Target, an acylphosphatase from Chloroflexota: MPPEKQRQIVAFAKGRVQGVGYRAFCADEATLLGVTGYAKNLPDGRVEVVAEGDESSLRQFVERLREGPRWSRVEDVIYRWEEPAGVFAGFEVVI

Starting design, a 67-residue minibinder: SIKAADEKVASSAREMAALRRAGKYKGMSREEFNAVLGKEGRKLFKGFRHPAYLEATFMYEVRRLLR

Predicted starting complex, target first:
Amino acid sequence: MPPEKQRQIVAFAKGRVQGVGYRAFCADEATLLGVTGYAKNLPDGRVEVVAEGDESSLRQFVERLREGPRWSRVEDVIYRWEEPAGVFAGFEVVI
Amino acid sequence: SIKAADEKVASSAREMAALRRAGKYKGMSREEFNAVLGKEGRKLFKGFRHPAYLEATFMYEVRRLLR
Repeated sequence: MPPEKQRQIVAFAKGRVQGVGYRAFCADEATLLGVTGYAKNLPDGRVEVVAEGDESSLRQFVERLREGPRWSRVEDVIYRWEEPAGVFAGFEVVI
Repeated sequence: SIKAADEKVASSAREMAALRRAGKYKGMSREEFNAVLGKEGRKLFKGFRHPAYLEATFMYEVRRLLR
């Protein structure tokens, strides 16, 4: 089967999203969906998530980002489409 | 530290953008230039923690500076 066209999202999660396992949750969900990229805590309390994959997988991934893990409270997730970098082998937590 | 690595991304991106504006890559398609960015990013950040993050950030920053 031919590979699907790769897309990229740059997303920002706002709310109770740091110190609650949110980045690890993102990595687990990305692995299940075949999405690569990274998640990074920002100094302002948000989590930045950059993800690459096919559009359908990325749209599903965004819905998971809005849900978050049990102890999180995700108030908002905003994102934009970007040109893929093509450099990610998996999904990582940037510390 | 990630702060020091992010600073290297910023300075390297400014240098790359300046070379492009000066004509070093004239005649290259966007796809060819993106390949140059990928290759340069891999060289610049070899051995760093989180090299894919730094490479992607470098490529994004070069394109932002050239918009």

The site spans several target strands and the loops near the C-terminus. Target Ala85, Val87, Phe88 and Val94 offer nonpolar surface, with Tyr38, Lys40 and several glutamates nearby. The binder meets it mainly through helix 3 and the preceding loop, with help from helices 1 and 2. All structures here are computer models, and every effect on binding is predicted from them, not measured. Each variant is made from the incumbent, the best design so far.

The first variant carries His50Phe, in the binder loop before helix 3, where the histidine hydrogen-bonds to target Glu92 and rests against Val94. Against the target, this form is predicted to perform worse than the starting design, which stays the incumbent. No reliable bound arrangement emerges. Phenylalanine cannot make the hydrogen bond, which may matter in this background.

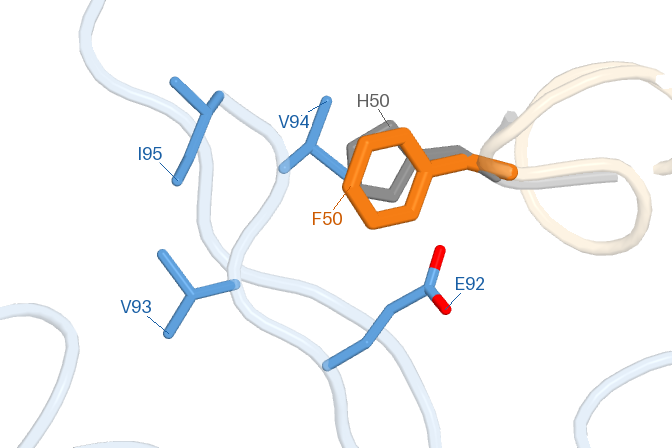
His50Phe laid onto the earlier design's pose, with the old side chain gray, the new one orange and target Glu92 to Ile95 blue. Throughout, dashed lines are the polar contacts of just the one model drawn; the discussion ignores those that don't recur across predictions.

His50Asp replaces the same histidine, beside target Glu92 and Val94, with a short acid. The short version: likely worse binding. The model cannot place this variant with confidence. Aspartate offers the valine little surface and would plausibly be repelled by the glutamate.

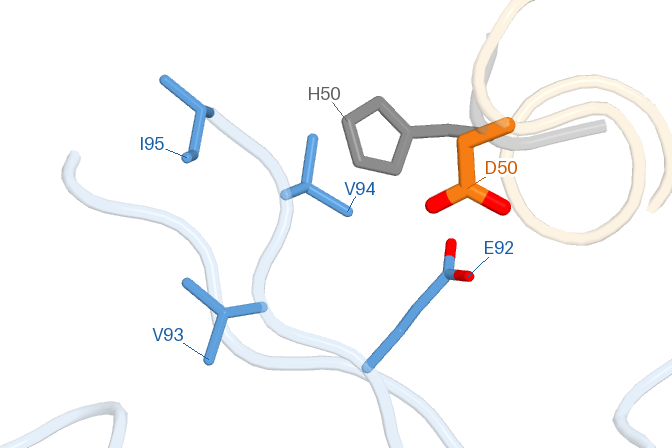
His50Asp laid onto the earlier design's pose, beside target Glu92, Val94 and Ile95.

Ala56Val enlarges a helix 3 residue that sits against target Phe88. In this variant, predicted recognition of the target is poorer. The bound position is uncertain, but a branched side chain may not fit where a methyl group does, and valine also suits a helix less well.

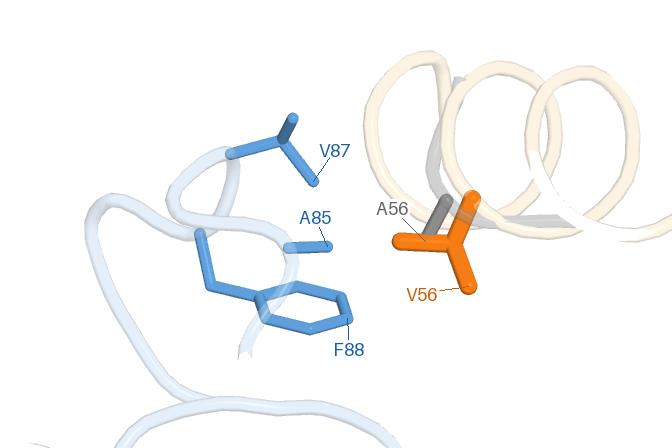
Ala56Val with target Ala85, Val87 and Phe88.

The next variant combines His50Phe with Tyr60Arg. The histidine contacts target Glu92 and Val94, while the tyrosine, on helix 3, only grazes target Arg80 and Glu82. Binding is computed to be far stronger than the incumbent's, and both substitutions are carried forward.

Phe50 lies against target Val94 and Ile95. Arg60 touches target Val10, hydrogen-bonds to Tyr38 and forms a salt bridge with Glu48, despite the nearby positive charge of Arg80. Elsewhere, binder Ile2 gains contact with target Val94, while binder Tyr53 loses its hydrogen bond to target Lys40 and binder Arg67 its salt bridge to target Glu82. Since His50Phe alone ranks below the start, the gain points to Arg60, whose long, charged side chain reaches partners the tyrosine does not engage. Whether Phe50 improves on histidine once Arg60 is present is untested.

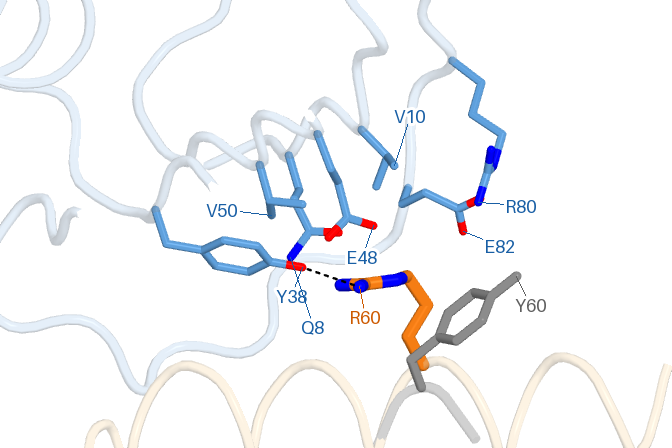
Tyr60Arg among target Val10, Tyr38, Glu48, Arg80 and Glu82.

Ile2Glu and Thr57Val come together. Ile2, on helix 1, leans on target Val94 and Ile95, and Thr57, on helix 3, just brushes target Tyr38. The pair is expected to leave the strength of the complex about unchanged, and is not kept. Glu2 forms a salt bridge with target Lys40 as binder Asp6 loses its own, which may amount to an even trade, and Val57 stays marginal. Binder Arg30 gains contact with target Glu83, while binder Arg63 loses its salt bridge there and Arg60 leaves target Val10.

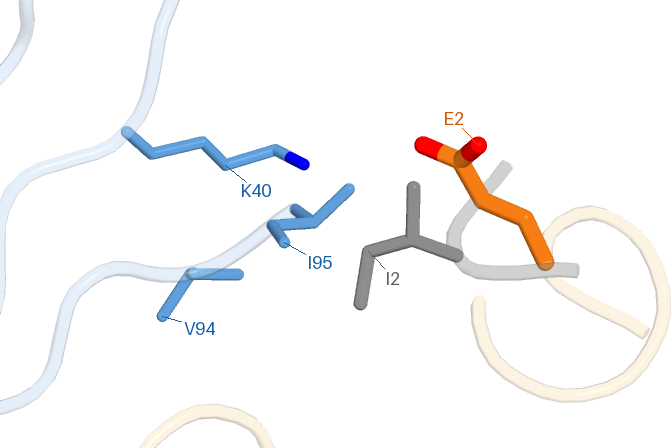
Ile2Glu near target Lys40, Val94 and Ile95.

Arg49Glu and Phe50Ile alter adjacent binder loop residues. Both touch target Ile95, and Phe50 also covers target Val94. This form is predicted to perform far worse than the incumbent. It has no dependable bound model. Losing the flat ring and adding an acid near target Glu92 could each contribute, and the two cannot be separated here.

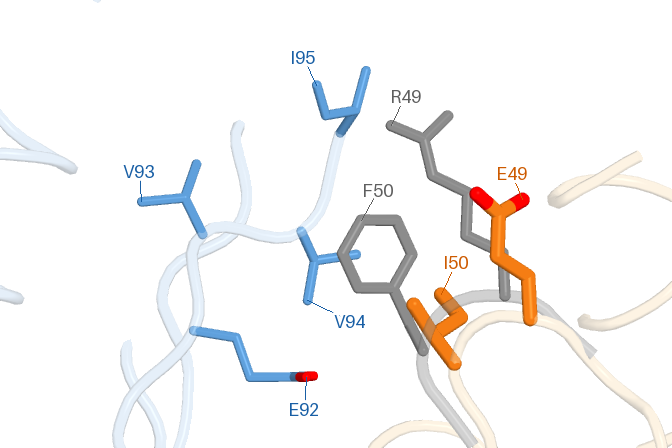
Phe50Ile and Arg49Glu alongside target Glu92 to Ile95.

Arg60Glu reverses the charge of the binder residue that engages target Val10, Tyr38 and Glu48. In short, the prediction is far worse binding. No convincing complex is found. An acid facing target Glu48 would turn attraction into repulsion, which supports the reading that this part of the site suits arginine.

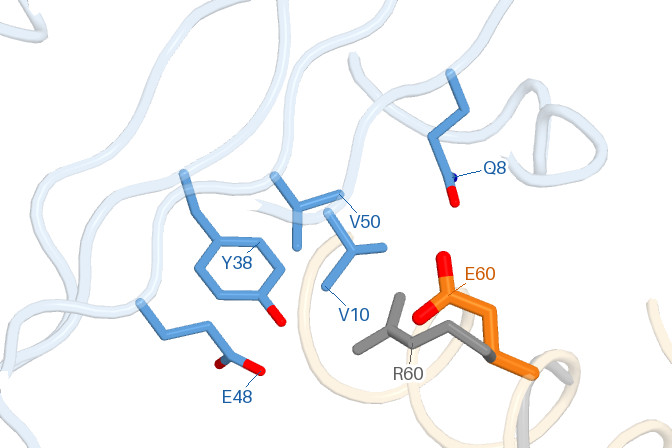
Arg60Glu laid onto the earlier design's pose, with target Val10, Tyr38 and Glu48.

Arg63Glu makes the same reversal one turn along helix 3, where the arginine forms a salt bridge with target Glu83. Modelled recognition of the target is far poorer, and the binder's placement is unresolved. The Ile2Glu and Thr57Val variant loses this bridge at no evident net cost, so the damage here may come more from setting a negative charge beside target Glu82 and Glu83.

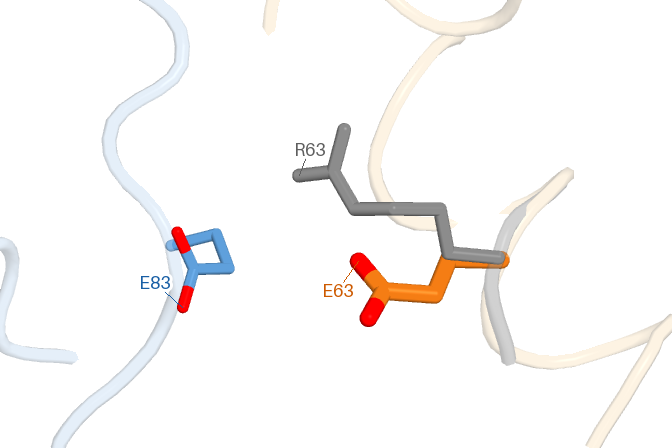
Arg63Glu opposite target Glu83.

Glu55Tyr puts an aromatic ring at a helix 3 position where glutamate lies against target Val87. Binding of this variant is computed to be far weaker than the incumbent's. There is no trustworthy pose from which to read the cause, though the ring may be too bulky for the space beside the valine.

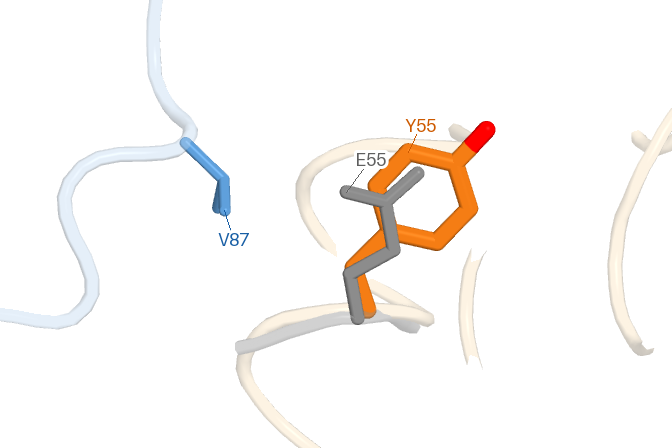
Glu55Tyr next to target Val87.

Arg49Ile changes the binder loop residue that rests on target Ile95. This substitution is expected to weaken the complex. Ile49 makes no lasting contact with the target. Arginine's long chain probably supplies reach that isoleucine lacks, so a more hydrophobic residue need not pack better.

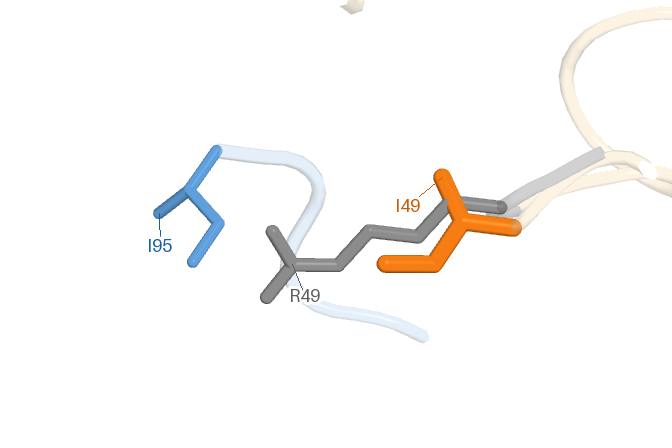
Arg49Ile with target Ile95.

Phe50Lys exchanges the ring lying on target Val94 and Ile95 for a flexible, charged chain. Against the target, this form is predicted to do far worse than the incumbent. The model settles on no clear arrangement. Lysine might in principle pair with target Glu92, but the result suggests that a ring against the nonpolar residues is worth more.

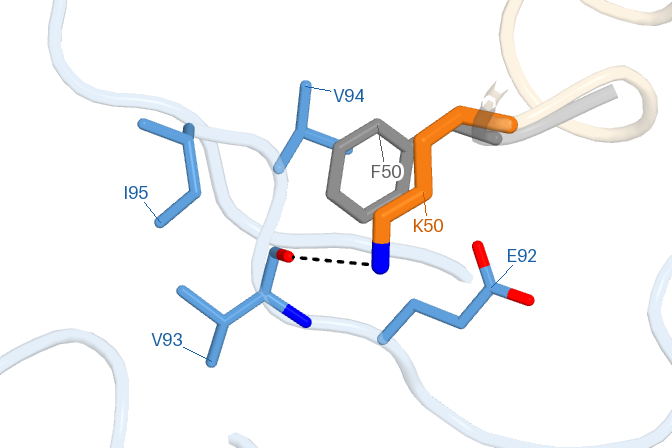
Phe50Lys beside target Glu92, Val94 and Ile95.

Ile2Met swaps the helix 1 residue that touches target Val94 and Ile95 for an unbranched one. The short version: likely no change in binding, so the incumbent stays. Met2 only skims those two residues, and binder Asp6 loses its salt bridge with target Lys40. These helix 1 contacts appear to contribute little.

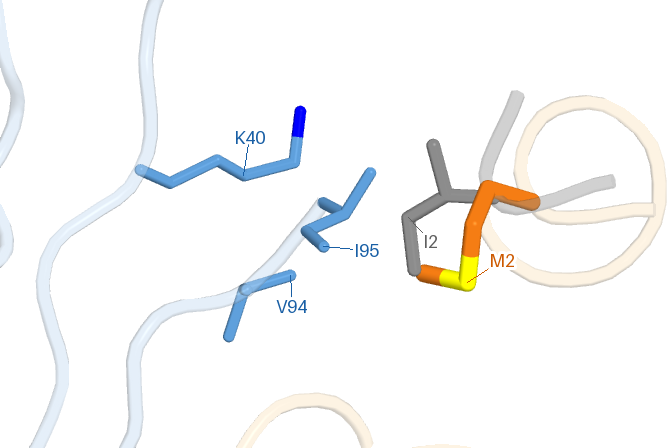
Ile2Met near target Lys40, Val94 and Ile95.

Ala52Glu introduces an acid on helix 3, where alanine nestles against target Val87 and Phe88. Predicted recognition of the target is poorer in this variant. Glu52 keeps both contacts and adds a hydrogen bond to the backbone of target Ala89, but comes close to target Glu92. Binder Ile2 and Asp6 also lose their contacts with target Val94 and Lys40, respectively. Repulsion, along with the cost of partly burying a charge, probably outweighs the new bond.

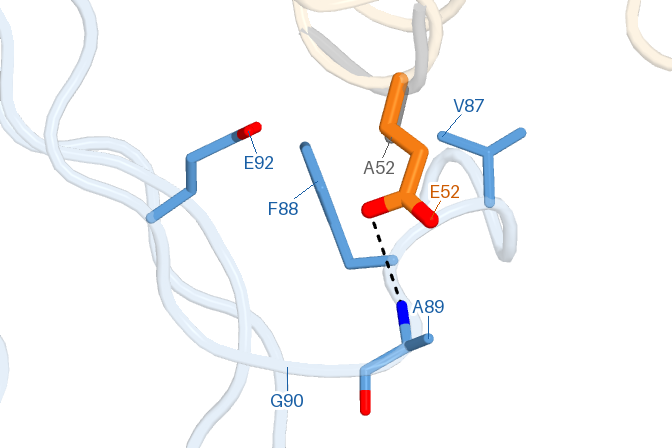
Ala52Glu with target Val87, Phe88, Ala89 and Glu92.

Ile2Val is paired with Arg63Asp, shortening the binder residue against target Val94 and Ile95 and reversing the charge opposite target Glu83. Computed binding is far weaker than that of the incumbent. The new contacts cannot be assigned reliably. Neither substitution is tested alone, but Asp63 is the likelier cause, since position 2 tolerates other changes and glutamate at 63 is similarly costly.

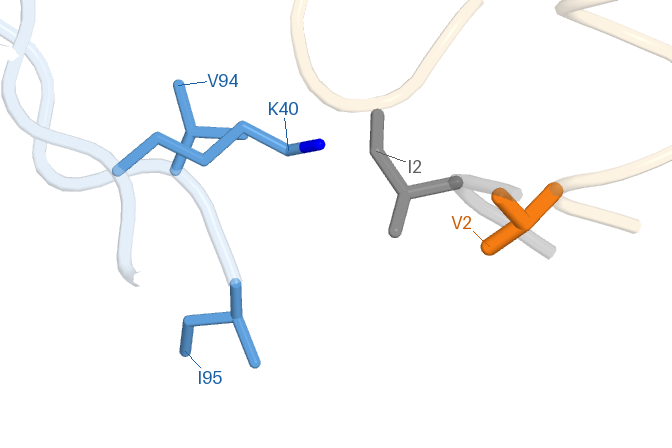
Ile2Val near target Lys40, Val94 and Ile95.

Gly38Arg adds a long side chain to binder helix 2, at a position with no stable target contact. It is expected to strengthen the complex, and the variant becomes the incumbent. Arg38 hydrogen-bonds to the backbone of target Ala85 and lies against Val87. Binder Arg67 regains its salt bridge with target Glu82, while binder Ile2 and Asp6 let go of target Val94 and Lys40. Arginine seems to span the gap to this target loop, offering both a donor for a backbone carbonyl and some surface for the valine. Replacing glycine may also steady the helix.

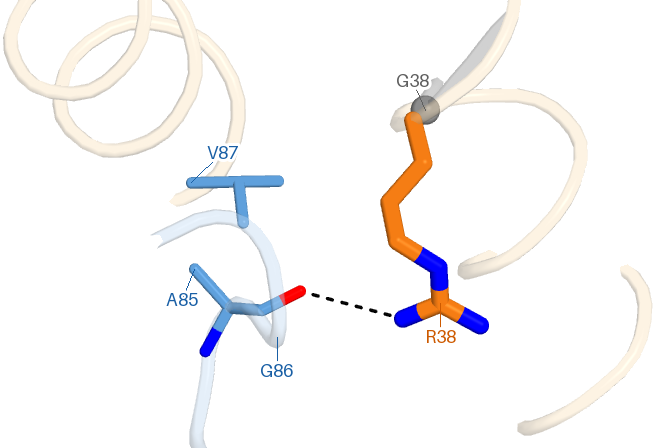
Gly38Arg with target Ala85, Gly86 and Val87.

Arg30Tyr and Asn34Leu change two helix 2 residues that meet target Glu83, the arginine through packing and a salt bridge, the asparagine through a hydrogen bond. This form is predicted to perform worse than the incumbent. Tyr30 still touches the glutamate but offers no charge, Leu34 has no persistent partner, and binder Arg67 loses its bridge to target Glu82. This acidic stretch probably prefers polar partners, though the share of each substitution is unknown.

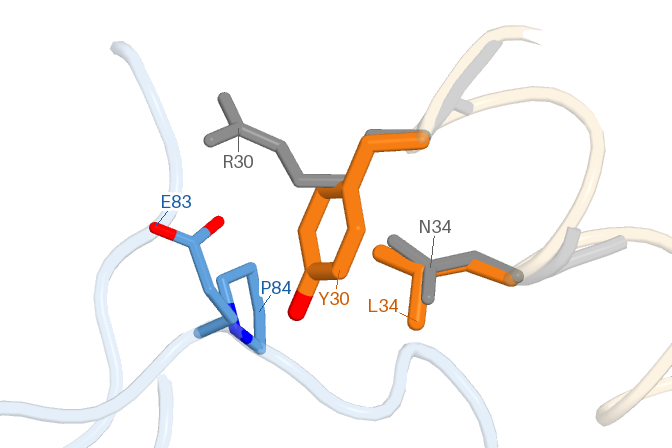
Arg30Tyr and Asn34Leu beside target Glu83 and Pro84.

Phe50Tyr comes with Tyr53Glu. In the incumbent, Phe50 rests on target Val94, and Tyr53, on helix 3, lies across target Tyr38, Lys40 and Val94. In brief, binding is likely unchanged, and the pair is not carried forward. Tyr50 keeps the valine contact. Glu53 still touches target Tyr38 and Val94 and forms a salt bridge with Lys40, but sits near the like charge of Glu48. Attraction and repulsion may roughly cancel, or the two substitutions may offset each other.

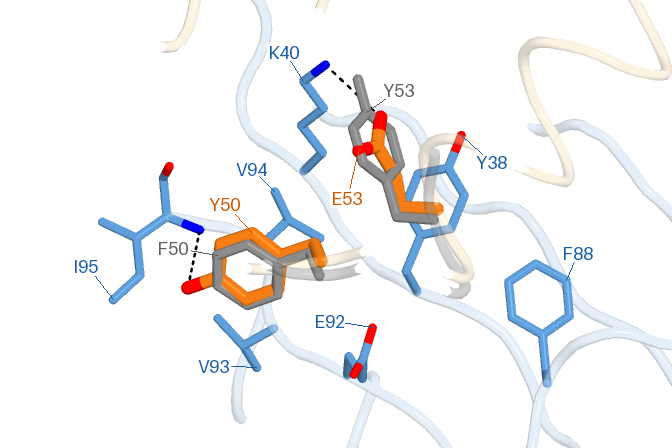
Tyr53Glu and Phe50Tyr with target Tyr38, Lys40, Glu92 and Val94.

Met59Ala and Arg67Lys trim the helix 3 residue that covers target Ala85 and alter the binder's terminal residue, which pairs with target Glu82. Together they are expected to weaken the complex. Neither new side chain holds a target contact, and binder Arg38 loses its hydrogen bond to target Ala85. Binder Ile2, Asp6 and Arg49 regain contact with target Val94, Lys40 and Ile95, respectively, apparently without making up the difference. Lost reach at either or both positions is a plausible cause.

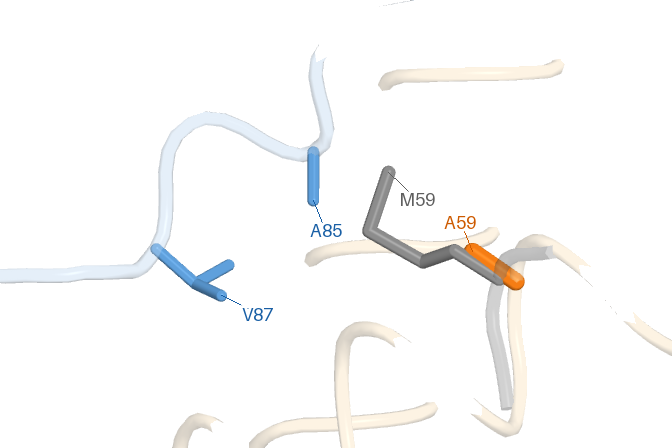
Met59Ala near target Ala85 and Val87.

Glu55Ile replaces the helix 3 glutamate lying against target Val87 with a branched, nonpolar residue. Binding is predicted to be stronger than the incumbent's, and the substitution is kept. Ile55 touches the same valine, so the contacts alone do not explain the gain. Isoleucine probably matches that nonpolar surface better than an acid does, without the bulky ring of tyrosine.

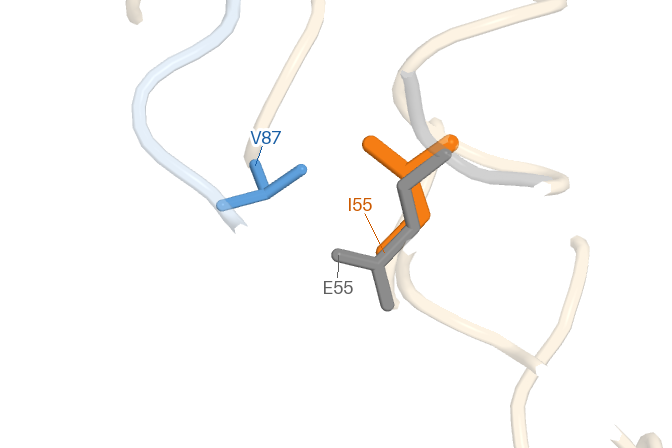
Glu55Ile next to target Val87.

The best design overall carries Gly38Arg, His50Phe, Glu55Ile and Tyr60Arg. Its interface is modelled with confidence, and its predicted binding is far better than that of the start.

Final sequence: SIKAADEKVASSAREMAALRRAGKYKGMSREEFNAVLRKEGRKLFKGFRFPAYLIATFMREVRRLLR

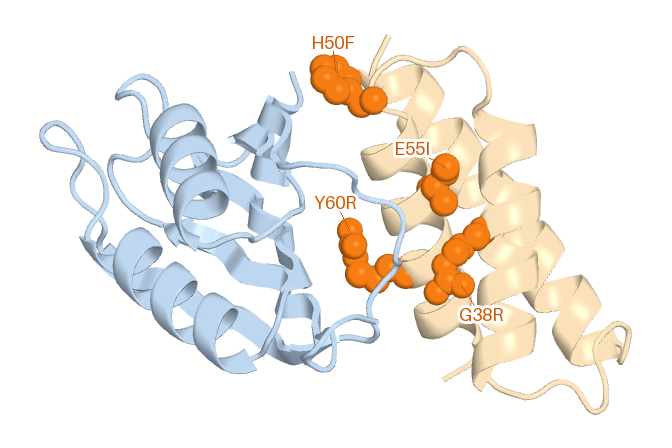
The whole final complex, with the target pale blue, the binder pale orange and the side chains that differ from the start as orange spheres.

The predictions favor a binder that lays a closely fitted, nonpolar face of helix 3 against this target. That means small alanines at 52 and 56 against target Phe88, isoleucine at 55 against target Val87, and probably methionine at 59 over target Ala85. A ring at binder position 50 suits target Val94. Binder Tyr53 covers target Tyr38, Lys40 and Val94, although glutamate is tolerated at 53 alongside Tyr50.

Around that face, they favor long, positively charged side chains. The clearest cases are binder Arg60, reaching target Tyr38 and Glu48, and binder Arg38, reaching the target's Ala85 backbone and Val87. Binder Arg30, Arg63 and Arg67 meet target Glu82 and Glu83, with only Arg63 tested alone, while helix 1 contacts appear dispensable. The changes to avoid, on these predictions, are acids at binder positions 52, 60 and 63, aspartate or lysine at 50, valine at 56, tyrosine at 55, and shorter side chains where a contact depends on reach, as at 49.